User: The target is a HicB-like antitoxin domain-containing protein from Coriobacteriales.

Target sequence: MRCTHPAIFEKNELGGYSIHFPDLPECYTDGDSFEDVIEMASEAMELVVESYVDNGRPLPLPSLDCNPPEGKRLVYITSICAASGTA

Starting minibinder: HKEEEKKEEEEEEDEQLLAELRKFIKGLLDVAADILREGKYDSDDFERMWEYVSSEIDSYYKKARSPKVRKRIKRLEKTFMNFFRHVLKKR

Expert: All structures and binding outcomes here are computed, and none has been measured.

User: What do the binder edits Lys26Trp, Ala33Gly and Arg72Leu do?

Expert: They are predicted to diminish binding. In the parent, the best design so far, Lys26 forms a salt bridge with target Asp54, and Arg72 with target Glu43. Losing both charges may hurt, but the variant's placement is uncertain.

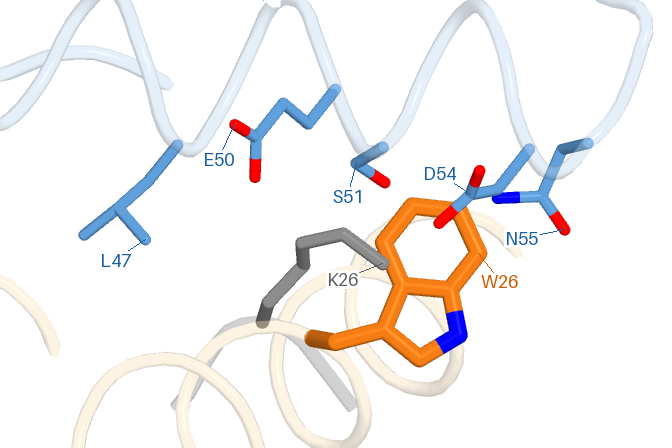
Lys26Trp overlaid on the parent's pose near Glu50 and Asp54, with the old side chain gray, the new one orange and target residues blue. In every panel, a dashed line is a polar contact in that particular model; a bond that most other predictions lack is treated as absent in the text.

User: And Leu29Lys, Arg75His and Lys78Met?

Expert: The variant ranks lower. Leu29 rests on target Leu47 and Val48, a greasy patch probably unsuited to lysine, while Arg75 and Lys78 pair with target Asp32 and Asp30. The new contacts are unresolved.

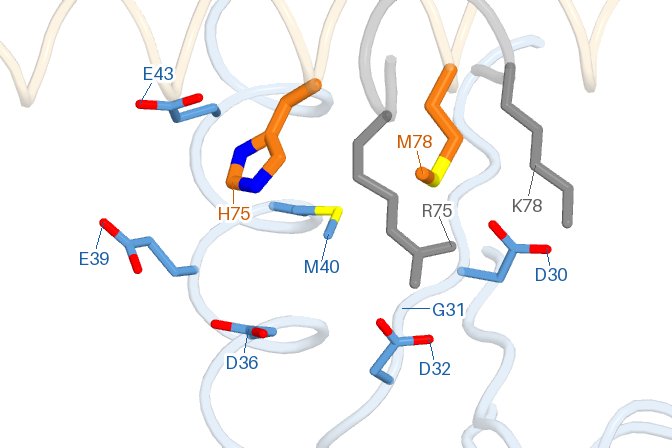
Arg75His and Lys78Met near target Asp30, Asp32 and Met40.

User: What about Lys71Arg with Phe83Tyr?

Expert: The ranking is about level, so the parent stays. Arg71 keeps the salt bridge to target Asp32 but loses Asp36; Tyr83 still touches target Glu26 but leaves Cys27.

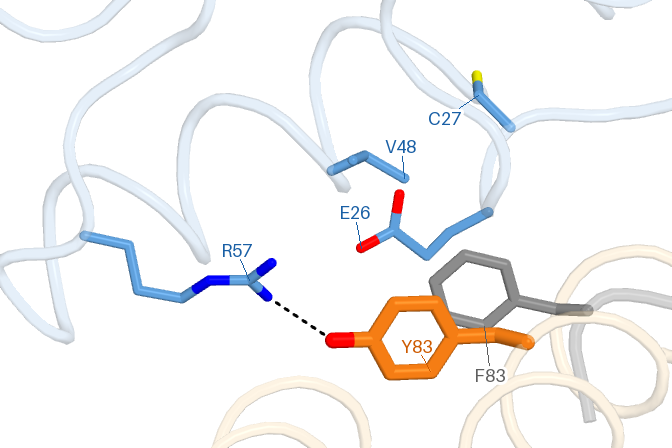
Phe83Tyr near target Glu26 and Cys27.

User: How do Lys26Pro and Asn82His fare?

Expert: The modelled interaction gets weaker. Proline removes the bridge to target Asp54 and may distort the binder's first helix. Asn82 lies against target Tyr28, but histidine's contacts are uncertain.

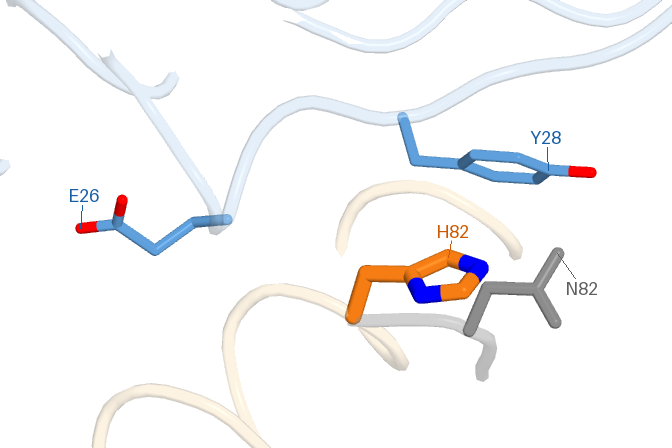
Asn82His near target Glu26 and Tyr28.

User: What happens with Arg75Gln and Lys78Arg?

Expert: Predicted binding hardly changes, and the parent stays. Glutamine cannot form a salt bridge with target Asp32, while arginine retains the charge that paired with target Asp30. No reliable placement emerges to explain the tie.

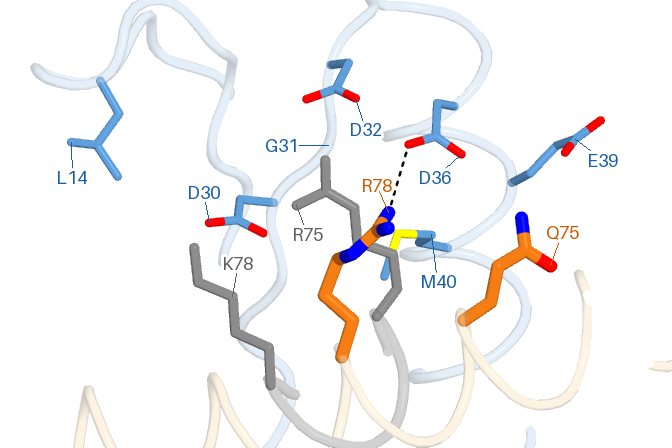
Arg75Gln and Lys78Arg near target Asp30 and Asp32.

User: And Arg22Lys with Leu29Asn?

Expert: The pair ranks worse. Lysine preserves the charge Arg22 offers target Glu43 and Glu46, whereas asparagine makes the partner of target Leu47 and Val48 polar. That seems the likelier cost, though the binding mode is unclear.

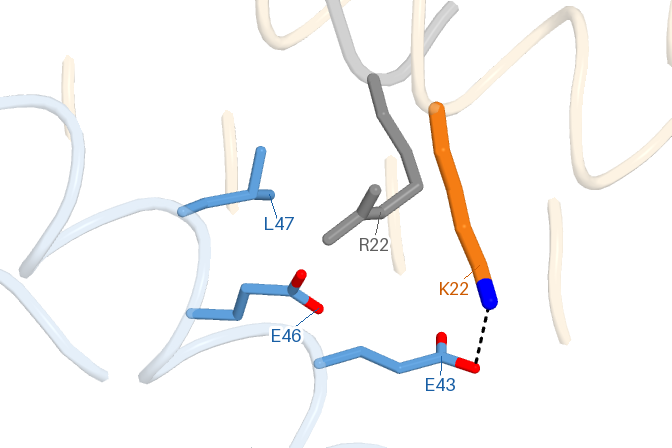
Arg22Lys near target Glu43, Glu46 and Leu47.

User: What of Arg22Ile, Ile25Thr and Leu76Phe?

Expert: They are computed to be unfavorable. Isoleucine cannot replace Arg22's salt bridges, and the other edits alter residues that graze target Leu47. With no dependable structure, the cause stays open.

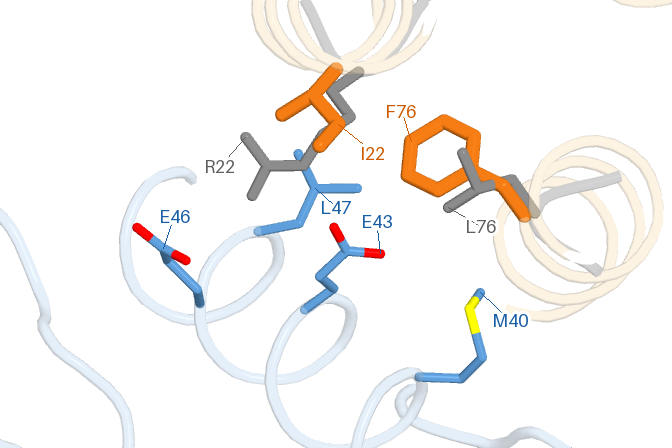
Arg22Ile and Leu76Phe near target Glu43, Glu46 and Leu47.

User: How about Asp30Ala and Phe83Met?

Expert: They are predicted to boost binding greatly, and this becomes the parent. Asp30 hydrogen-bonds to target Ser51 and Asn55 but sits near negatively charged Asp54. Alanine removes that likely repulsion, and its backbone bonds to target Ser51 and Arg57. Phe83 touches target Glu26 and Cys27; flexible Met83 nestles against Cys27, Tyr28 and Ala44.

The binder also shifts, bringing its Lys26 against target Ser51 and Asp54, while its Arg22 and Arg72 lose target Glu43. Neither edit can take sole credit.

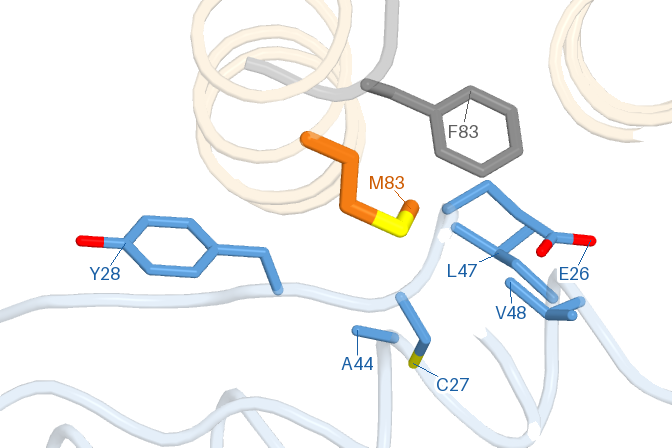
Phe83Met near target Cys27, Tyr28 and Ala44.

User: What do Lys26Arg, Leu76Ala and Glu77Phe do?

Expert: The variant ranks far lower. Arg26 retains lysine's contacts, including bridges to target Glu50 and Asp54, and position 77 has no stable contact either way. Ala76 no longer reaches target Leu47, so lost hydrophobic packing is a plausible cause.

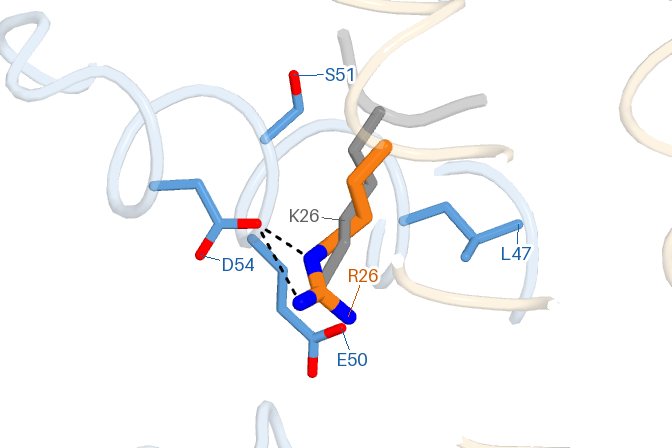
Lys26Arg near target Glu50, Ser51 and Asp54.

User: And Leu29Ile with Ala30His?

Expert: The modelled interaction weakens. Ile29 keeps target Leu47 and Val48 and adds Ser51; His30 reaches target Asn55 and hydrogen-bonds to Arg57. However, binder Met83 loses target Cys27 and Tyr28, and binder Lys26 its packing against Asp54. Extra bulk at 30 may disturb the fit.

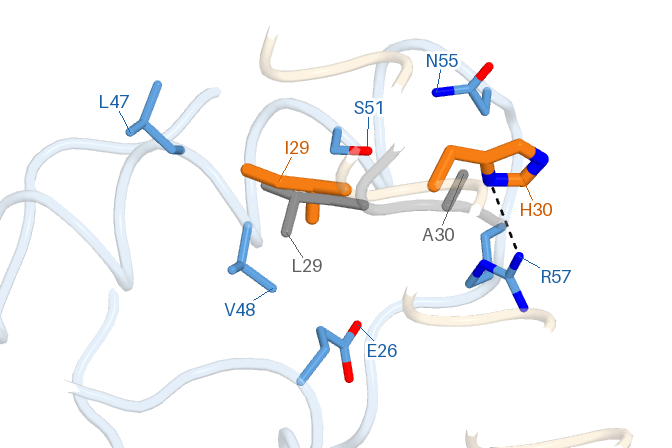
Leu29Ile and Ala30His near target Leu47, Ser51 and Arg57.

User: What about Lys26Phe and Leu76Trp?

Expert: They are predicted to diminish binding sharply. Phe26 still lies against target Glu50 and Asp54 but forfeits both salt bridges. Trp76 only brushes target Leu47, where leucine sat snugly. Either loss could matter.

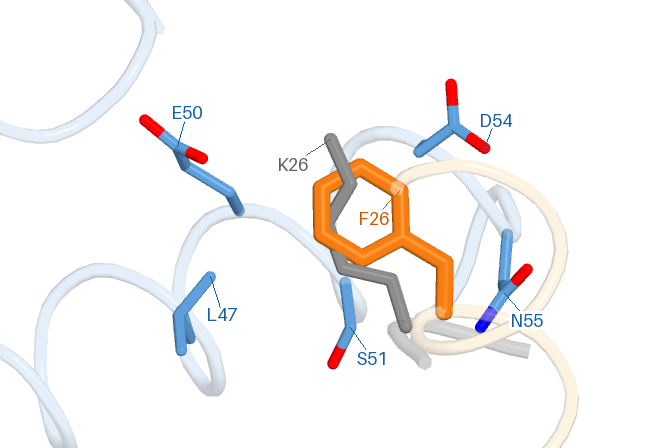
Lys26Phe near target Leu47, Glu50 and Asp54.

User: How do Asp34Lys, Leu36Thr and Arg75His fare?

Expert: The variant ranks much worse. Lys34 loses aspartate's bridge to target Arg57, and Thr36 loses leucine's contact with target Pro25 and Glu26. His75 merely skims target Asp36, Glu39 and Glu43, all salt-bridge partners of arginine.

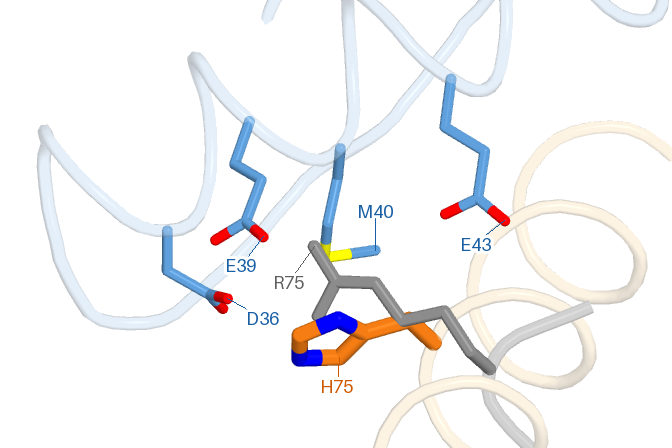
Arg75His near target Asp36, Glu39 and Glu43.

User: And Glu5Asp, Lys68Tyr and Thr79Ile?

Expert: The modelled interaction gets stronger, and all three carry forward. Positions 5 and 68 make no lasting target contact. Thr79 touches target Ala44 and Leu47; Ile79 lies against Met40, Glu43 and Ala44, and binder Arg75 also gains Met40. A nonpolar side chain probably suits this helix face, though the edit is not isolated.

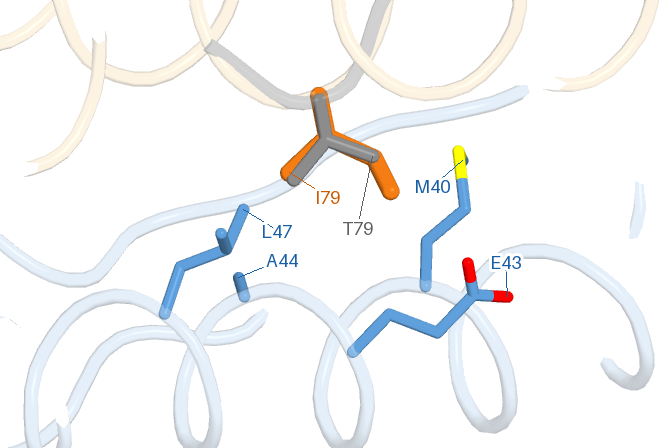
Thr79Ile near target Met40, Glu43 and Ala44.

User: What happens with Ala32Leu and His86Trp?

Expert: The pair ranks higher and becomes the parent. Position 32 just grazes target Glu26 either way. His86 touches target Tyr28, whereas Trp86 spans His20, Glu26 and Tyr28 and hydrogen-bonds to the backbone of Pro25. Its broad ring and NH donor likely explain the gain.

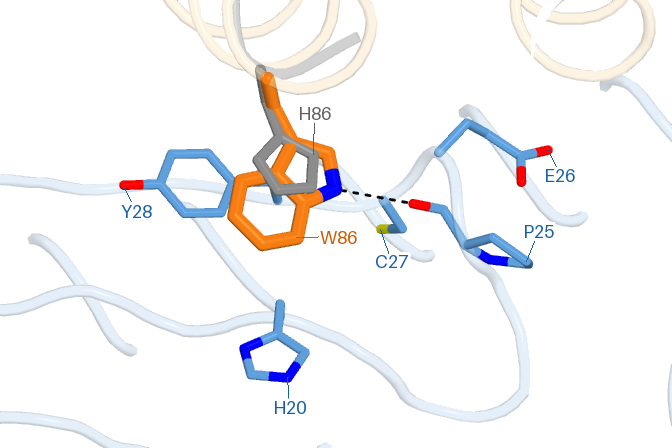
His86Trp near target His20, Pro25, Glu26 and Tyr28.

User: What about Asn82Asp and Lys89Arg?

Expert: They are computed to be roughly neutral, so the parent stays. Asn82 is only loosely engaged; Asp82 hydrogen-bonds to target Thr29 and the Asp30 backbone, but nearness to Asp30's negative charge may offset that. Arg89 gains only a glancing contact with target Tyr28.

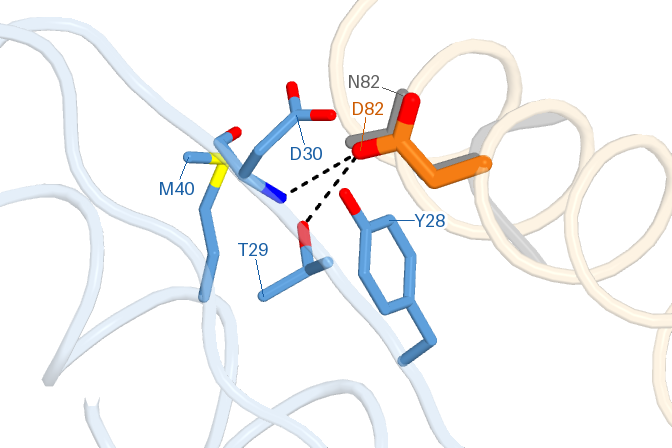
Asn82Asp near target Tyr28, Thr29 and Asp30.

User: And Ala33Gly with Asn82Asp?

Expert: The ranking is essentially unchanged, and neither edit is kept. Asp82 makes the same hydrogen bonds beside the same like charge. Gly33 loses a faint contact with target Tyr52. Binder Arg37 gains a bridge to target Glu26, while binder Ala30 loses its bond to target Arg57.

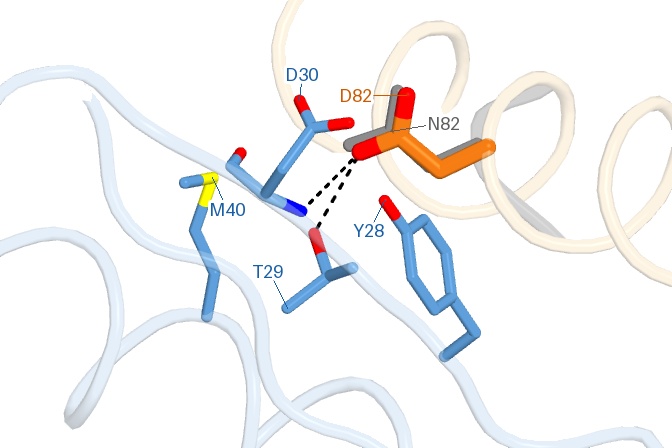
Asn82Asp beside target Thr29, Asp30 and Met40.

User: Which design is best overall?

Expert: The one combining Glu5Asp, Asp30Ala, Ala32Leu, Lys68Tyr, Thr79Ile, Phe83Met and His86Trp. It ranks far above the start, with a confidently predicted interface.

Final sequence: HKEEDKKEEEEEEDEQLLAELRKFIKGLLAVLADILREGKYDSDDFERMWEYVSSEIDSYYKKARSPYVRKRIKRLEKIFMNMFRWVLKKR

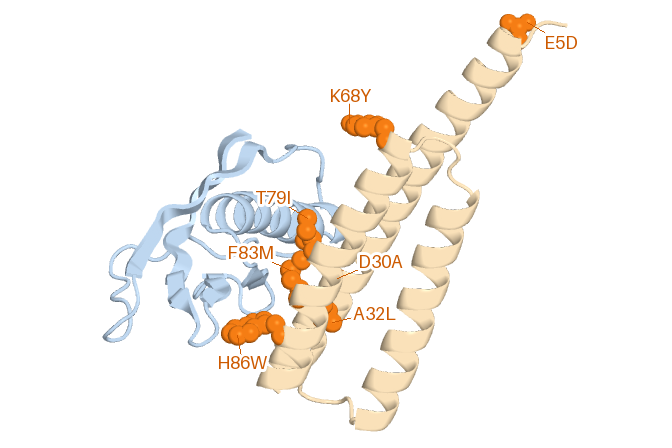
The final complex, target pale blue and binder pale orange, with side chains that differ from the start as orange spheres.

User: What does this target want from a binder?

Expert: The predictions favor a hydrophobic center on the binder's first and third helices: Leu29 and Leu76 against target Leu47, Ile79 and Met83 around target Ala44, Leu36 by target Pro25, and a large aromatic, Trp86, over target His20 and Tyr28. Around it they favor complementary charges: Arg22, Lys26 and Arg75 facing the acidic target helix, and Asp34 facing target Arg57. Position 30 seems best small and uncharged.

They disfavor polar residues at 29, shrinking or enlarging Leu76, and removing the charge at 26, while an acid at 82 brings no net gain. Because every trial combines edits, these preferences for single positions remain inferences.